Target, a ligand-binding SRPBCC domain-containing protein from Actinomycetes: MSHPVIVEHSSIAAAEPTDVWTRITDPAGINDELSPLLAMRMPRRMRGTTVDRVPVGEPLGKAPLLLFGVLPVDYDALTIAELEPGRRFHEKSTMLTMHRWEHERTLTAAGPGRTRVHDRLTMELRAPLARLPYGHELARRIVTGLFEHRHRRLARHFAGVVCS

Starting minibinder, 74 residues: GELERLKAKIKEATKAWKKAAKKFAKAFKKLRESGTYEAADENEDKLIHWMEKALDAFQAFLYYSFAYFEALAQ

In silico complex, binder last:
Amino acid sequence: MSHPVIVEHSSIAAAEPTDVWTRITDPAGINDELSPLLAMRMPRRMRGTTVDRVPVGEPLGKAPLLLFGVLPVDYDALTIAELEPGRRFHEKSTMLTMHRWEHERTLTAAGPGRTRVHDRLTMELRAPLARLPYGHELARRIVTGLFEHRHRRLARHFAGVVCS
Amino acid sequence: GELERLKAKIKEATKAWKKAAKKFAKAFKKLRESGTYEAADENEDKLIHWMEKALDAFQAFLYYSFAYFEALAQ
Repeated sequence: MSHPVIVEHSSIAAAEPTDVWTRITDPAGINDELSPLLAMRMPRRMRGTTVDRVPVGEPLGKAPLLLFGVLPVDYDALTIAELEPGRRFHEKSTMLTMHRWEHERTLTAAGPGRTRVHDRLTMELRAPLARLPYGHELARRIVTGLFEHRHRRLARHFAGVVCS
Repeated sequence: GELERLKAKIKEATKAWKKAAKKFAKAFKKLRESGTYEAADENEDKLIHWMEKALDAFQAFLYYSFAYFEALAQ
């Protein structure tokens, strides 16, 4: 089993990279990106802190994922493997359903008041689930839709749909 | 024989899954009702435990189901 599914998505946020970084590393911002599709209960080692202040390379605990904020459907056994403050993080984790879950998010300045946000997701289902027909294709579609949603939410936050 | 053994294993896995699902639902209800960090942490641990048990039971179900149909095709 050495055929991971890879999903990538990029978009522009109407803010400086430092402001985008502050938003995307804050648990409240992360959950706003996921809302209303999912909610993440942050692991205990993240209580009162942010993604860019956790110990790099150390497991942070299992973070339940709640479908529509109400039904626990998975968890993220979260580890931040690499961190470049203000620019990039690389999560290398496991999930209940996946033996490999990687999320790399990179920020690039795209002119004044504009930041390119790029996500790369790498995933492999655990062996029993990988044997299901269309399992990896279903996972690909779910993650693609989720990250399209997350990017729309993030862009909306900075654009301020009702803000002038 | 082998087919009867495999059917019994499938039944066992199904029962384990049903138990885990029931315990999972109970743990989740208690988590939502938790009024302290200590209670919430304890109920979250139970939630995670029973999610893992449910997946274990599903894995067993799949393993023995495939073995059963492979044996049936002999």

The target site centres on strands carrying Pro64, Val70, Pro72 and Tyr75, beside the loop residue Leu96. Arg41, Arg44, Arg47 and Lys62 form a basic flank, while Pro128, Leu129, Arg131 and Leu132 extend the surface on the other side. The binder lays its second helix along this site, with support from its first. All structures are computed, as is each verdict on whether a change strengthens, weakens or maintains binding; nothing is measured.

## Design 1: Met51Tyr

Met51Tyr scores far below the starting sequence, which remains the parent. Binder Met51, midway along the second helix, rests against target Pro72, Val73, Asp74 and Leu96. With tyrosine the binder cannot be placed reliably, suggesting that a rigid ring does not fit where the flexible methionine does.

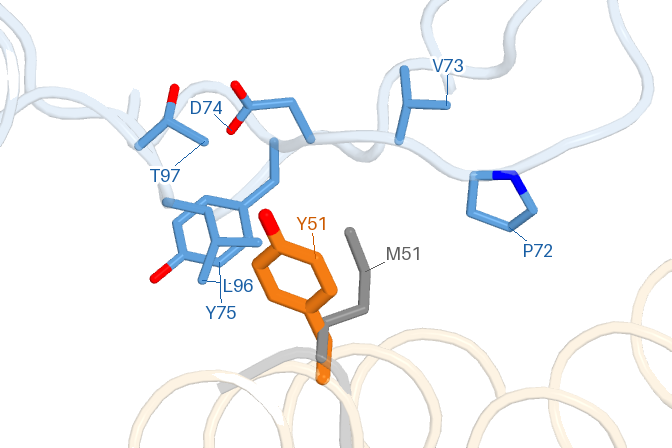
Met51Tyr laid onto the parent's pose near target Pro72, Asp74 and Leu96, with the old side chain gray, the new one orange and target residues blue. Here and below, any dashes link polar atoms that lie close in one sampled model; the text goes by what most predictions agree on, which may be fewer bonds.

## Design 2: Asp45Asn

With Asp45Asn, predicted affinity falls sharply. The binder's aspartate forms a salt bridge with target Arg44, and the variant has no dependable binding mode. Asparagine is similar in size but neutral, so the missing charge is the likely cause.

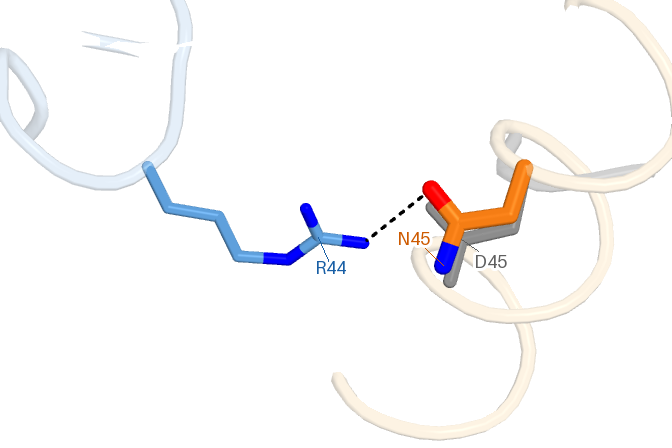
Asp45Asn beside target Arg44.

## Design 3: Phe28Leu and Leu62Arg

Together, Phe28Leu and Leu62Arg are predicted to be damaging. Binder Phe28, on the first helix, covers target Val70 and Pro72, while binder Leu62 meets target Pro128 and Leu132. The variant's placement is uncertain. Either the lost ring or a charge in a nonpolar contact could be responsible.

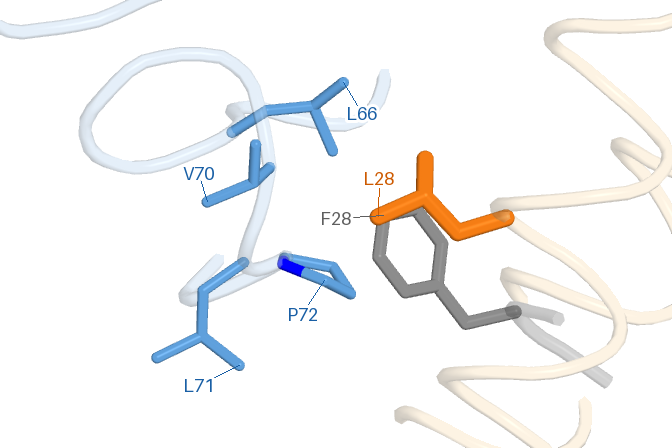
Phe28Leu with target Leu66, Val70 and Pro72.

## Design 4: Tyr37Leu and Leu55Asn

Tyr37Leu with Leu55Asn scores far above the parent sequence, and both changes are carried forward. Binder position 37 still touches target Arg47. Binder Asn55 gives up target Leu129 but stays against Leu96 and hydrogen-bonds to its backbone.

Elsewhere, binder Glu70 gains a salt bridge to target Arg131, while binder Asp41 loses its bridge to Arg44 and binder Phe58 leaves Leu132. The new polar contacts may explain the gain, but neither change is isolated.

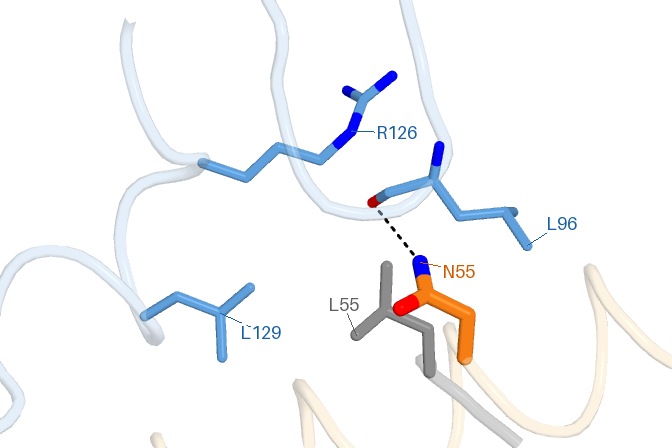
Leu55Asn with target Leu96, Arg126 and Leu129.

## Design 5: Ser34Gly

Predicted affinity falls with Ser34Gly. Neither residue at this binder loop position holds a contact with the target, yet the binder's Asn55 hydrogen bond and Glu70 salt bridge disappear. Glycine may loosen the link between the helices.

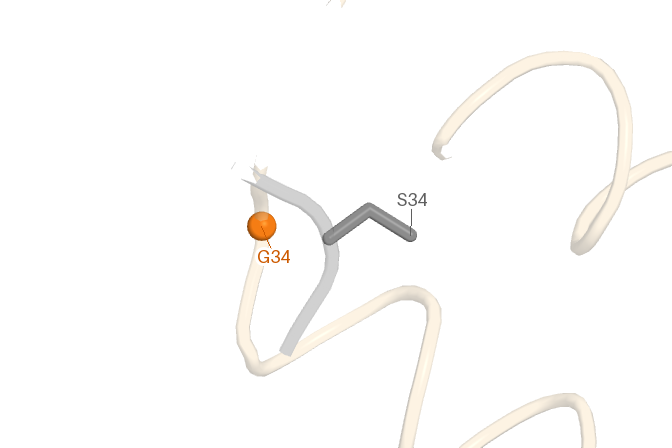
Ser34Gly, with no target residue near enough to draw.

## Design 6: Leu47Ile and Phe58Trp

The pair Leu47Ile and Phe58Trp is predicted to be very damaging. Binder Ile47 keeps the contact with target Pro72, but tryptophan only grazes target Leu129, where phenylalanine rested. The binder again loses the Asn55 hydrogen bond and Glu70 salt bridge. Either isoleucine's branching or tryptophan's bulk might unsettle the helix.

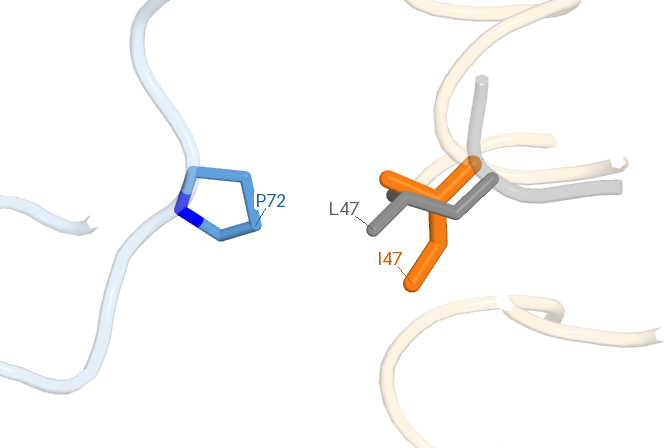
Leu47Ile beside target Pro72.

## Design 7: Gln59Tyr

Predicted affinity rises with Gln59Tyr, which joins the parent sequence. The binder's glutamine touches only target Pro128. Tyrosine lies against target Arg126, Pro128 and Leu129 and hydrogen-bonds to the Leu96 backbone, so a ring with a polar tip appears to suit this spot.

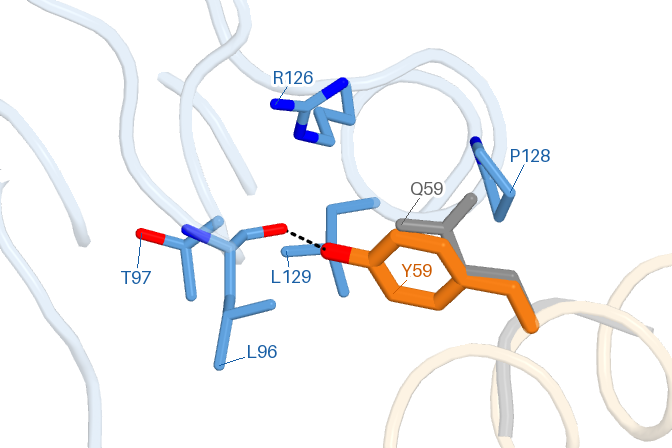
Gln59Tyr among target Leu96, Arg126, Pro128 and Leu129.

## Design 8: Glu44Leu

Glu44Leu scores below the parent sequence. Leucine contacts target Arg41 and Pro64 but cannot reproduce the glutamate's salt bridge to Arg41. Binder Asp41 regains its bridge to target Arg44, apparently without making up the loss.

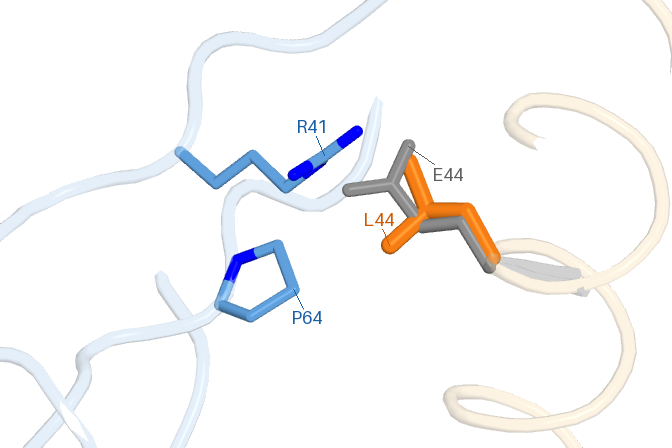
Glu44Leu with target Arg41 and Pro64.

## Design 9: Phe28Met and Met51Tyr

Combining Phe28Met and Met51Tyr makes predicted affinity fall steeply. Both original binder residues touch target Pro72, and no trustworthy complex emerges once they are replaced. Design 1 makes tyrosine the main suspect, although this pair does not separate the changes.

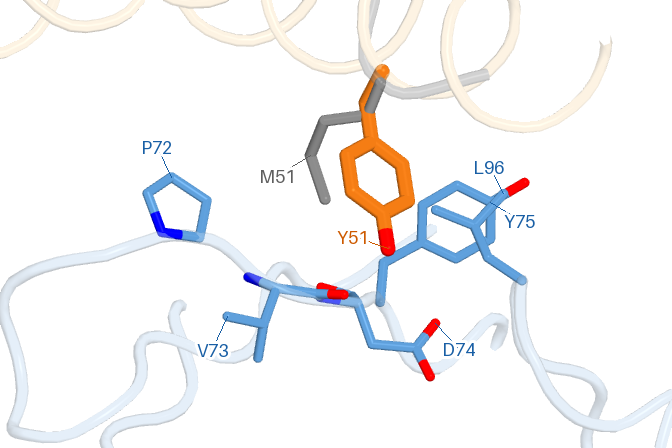
Met51Tyr laid onto the parent's pose, with target Pro72, Tyr75 and Leu96.

## Design 10: Leu37Gln

Leu37Gln is predicted to be tolerated, scoring about level with the parent sequence, which keeps leucine. Both side chains lie against target Arg47, so this contact does not seem to require a hydrophobic residue.

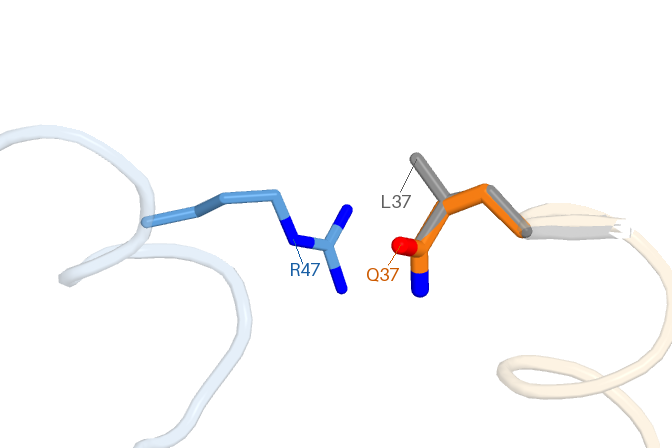
Leu37Gln beside target Arg47.

## Design 11: Phe28Tyr and Leu31Ala

The design carrying Phe28Tyr and Leu31Ala scores below the parent sequence. Tyrosine retains target Val70 and Pro72 and adds a hydrogen bond to the Val70 backbone, while alanine loses the leucine's contact with target Arg41. That loss may outweigh the new bond, though the tyrosine could carry its own cost.

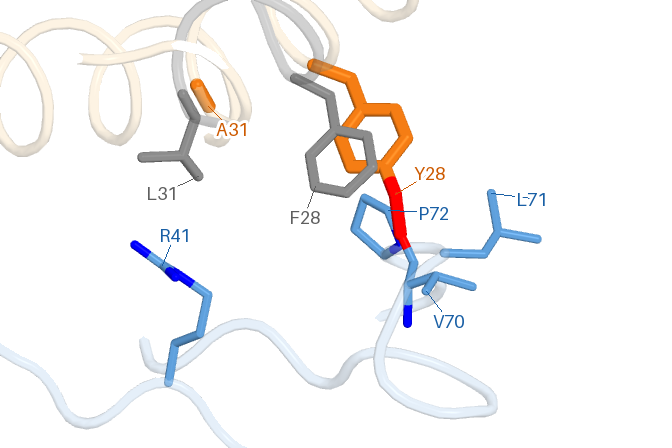
Phe28Tyr and Leu31Ala with target Arg41, Val70 and Pro72.

## Design 12: Phe28Asp and Phe66Leu

Phe28Asp plus Phe66Leu is predicted to be severely damaging. Binder position 28 trades target Val70 and Pro72 for a salt bridge with Arg41. Binder position 66 leaves target Arg131 and scarcely reaches Leu132. The whole binder shifts, and its Leu31, Asp41 and Glu44 lose arginine contacts. A charge facing the nonpolar strand may drive this shift, but the smaller residue at 66 could contribute.

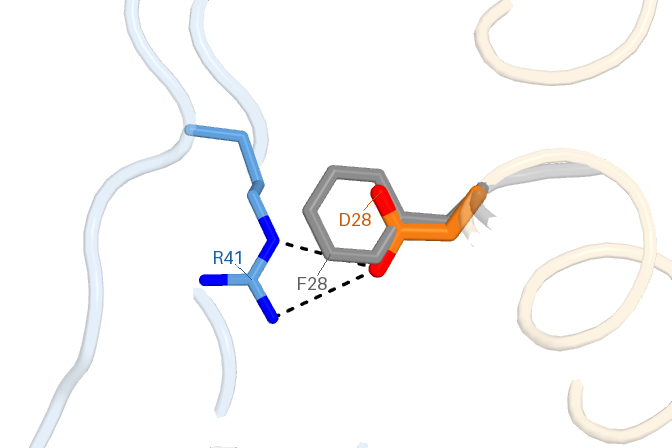
Phe28Asp with target Arg41, the old binder laid onto the new pose.

## Design 13: Leu62Ser

Leu62Ser lowers predicted affinity. The small, polar serine hardly meets target Pro128, which leucine covers. Binder Tyr59 also loses target Leu129, and binder Glu70 its salt bridge. Added contacts at binder Asp41 and Phe58 apparently do not compensate.

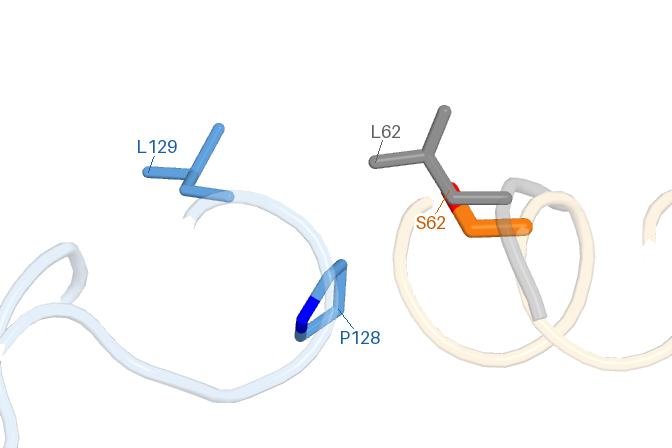
Leu62Ser with target Pro128 and Leu129.

## Design 14: Phe24Met

Phe24Met is predicted to be advantageous and enters the parent sequence. This first-helix position now only brushes target Pro72, but binder Phe28 gains target Leu66, and binder Asp41 gains a salt bridge and a backbone hydrogen bond with target Arg44. Removing the ring may let these other residues settle closer.

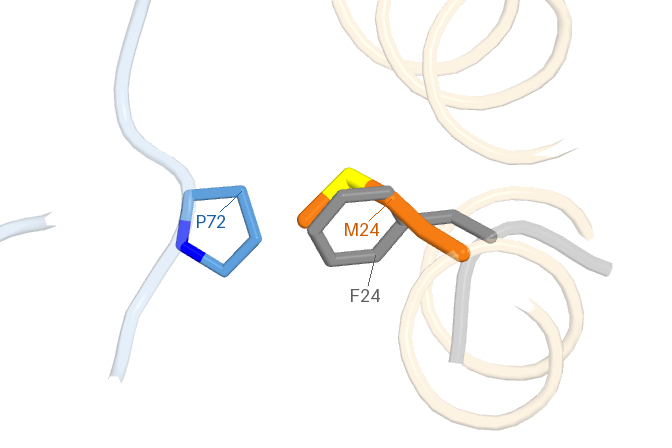
Phe24Met beside target Pro72.

## Design 15: Glu52Met

With Glu52Met, the design scores below the parent sequence. Methionine stays against target Tyr75 but forfeits the hydrogen bond to it and the salt bridge to target Lys62. Nonpolar contact alone seems a poor substitute for the carboxylate.

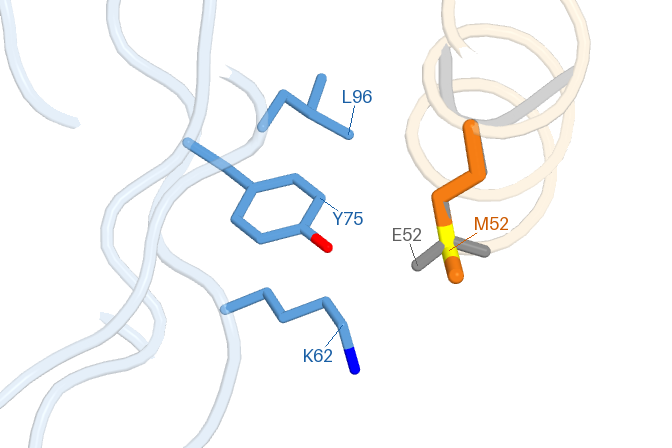
Glu52Met with target Lys62, Tyr75 and Leu96.

## Design 16: Phe28Met

Phe28Met alone leaves predicted affinity about unchanged and is not kept. Methionine holds target Leu66 and Pro72 while losing Val70, suggesting that a sizeable nonpolar side chain suffices. This further implicates Met51Tyr in Design 9.

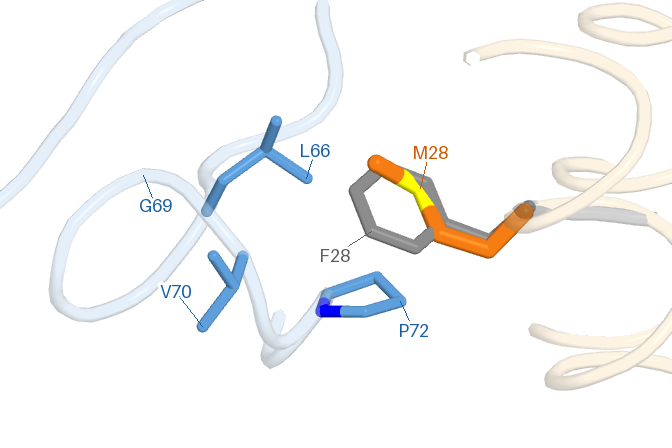
Phe28Met with target Leu66, Val70 and Pro72.

## Design 17: Tyr59Trp

Predicted affinity falls with Tyr59Trp. Tryptophan keeps target Pro128 and Leu129 but loses Arg126 and the hydrogen bond to the Leu96 backbone. Tyrosine's advantage over both glutamine and tryptophan probably comes from its shape and hydroxyl together.

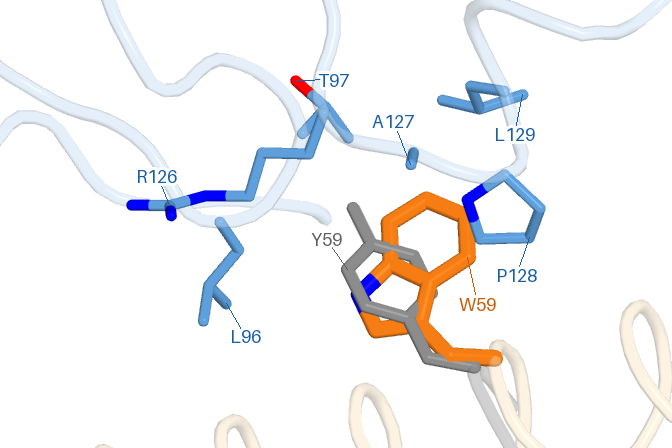
Tyr59Trp among target Leu96, Arg126, Pro128 and Leu129.

## Design 18: Leu37Glu

Leu37Glu scores on a par with the parent sequence, so leucine stays. Glutamate keeps the contact with target Arg47 and adds a salt bridge to it. The contacts do not explain why this brings no gain.

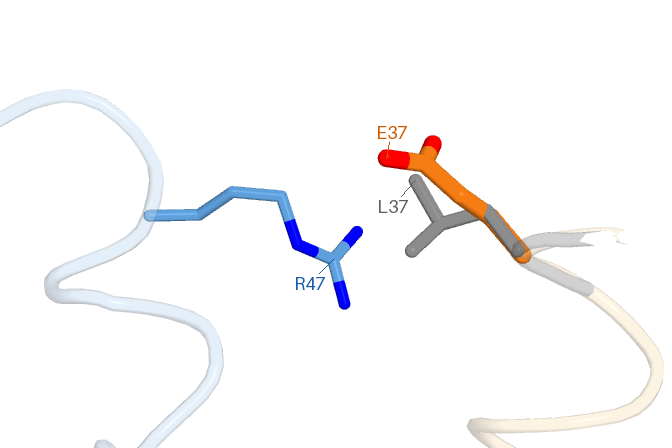
Leu37Glu beside target Arg47.

## Design 19: Phe58Met

Phe58Met is predicted to be tolerated, with no clear gain, and is not adopted. Either side chain only skims target Leu129, which may explain the indifference. Binder Asn55 recovers a hydrogen bond to the target's Leu96 backbone that the parent sequence no longer makes.

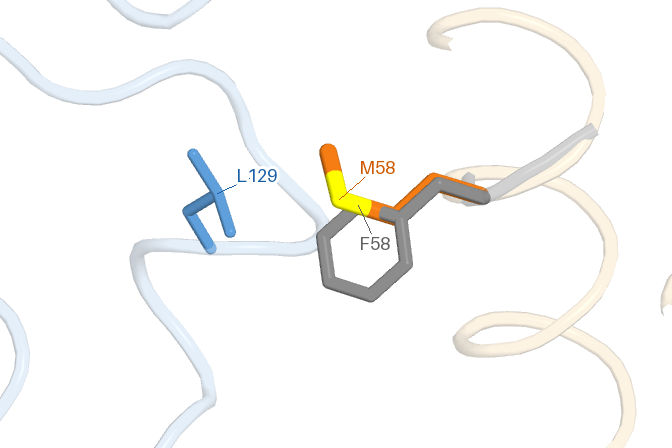
Phe58Met beside target Leu129.

## The best design and what the target favors

Design 14 ranks highest. It carries Phe24Met, Tyr37Leu, Leu55Asn and Gln59Tyr, scores far above the start and has a confidently predicted interface.

Final sequence: GELERLKAKIKEATKAWKKAAKKMAKAFKKLRESGTLEAADENEDKLIHWMEKANDAFYAFLYYSFAYFEALAQ

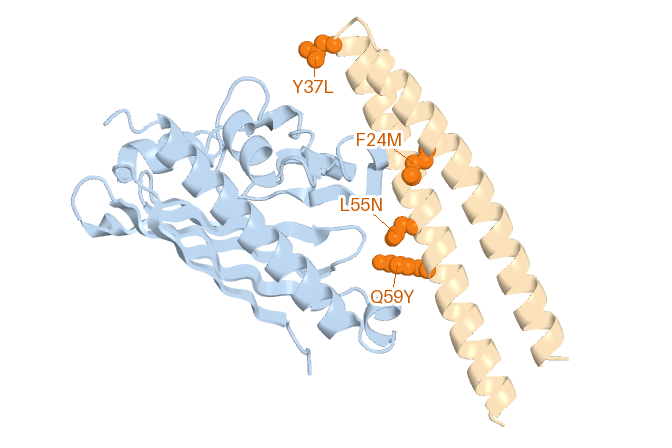
The final complex, with the target pale blue, the binder pale orange and side chains that differ from the start as orange spheres.

Along the target's basic flank, the predictions favor acidic binder residues: Glu44, Asp45 and Glu52 pair with target Arg41, Arg44 and Lys62 respectively, and a neutral replacement at each lowers predicted affinity. Binder Asp41 adds further salt bridges, while position 37 accepts leucine, glutamine or glutamate.

Over the strands, they favor nonpolar binder side chains: methionine rather than the rings tried at 24 and 51, and phenylalanine or methionine at 28. Toward target Leu96 and Pro128, they favor tyrosine at binder position 59 and leucine at 62. Binder Leu31, Leu47, Asn55 and Phe66 also line the interface, though their evidence comes only from paired changes.

The predictions argue against removing the paired charges, placing tyrosine at 51 or tryptophan at 59, shrinking 62 to serine, or putting glycine at loop position 34. Less certainly, they also disfavor a negative charge at 28.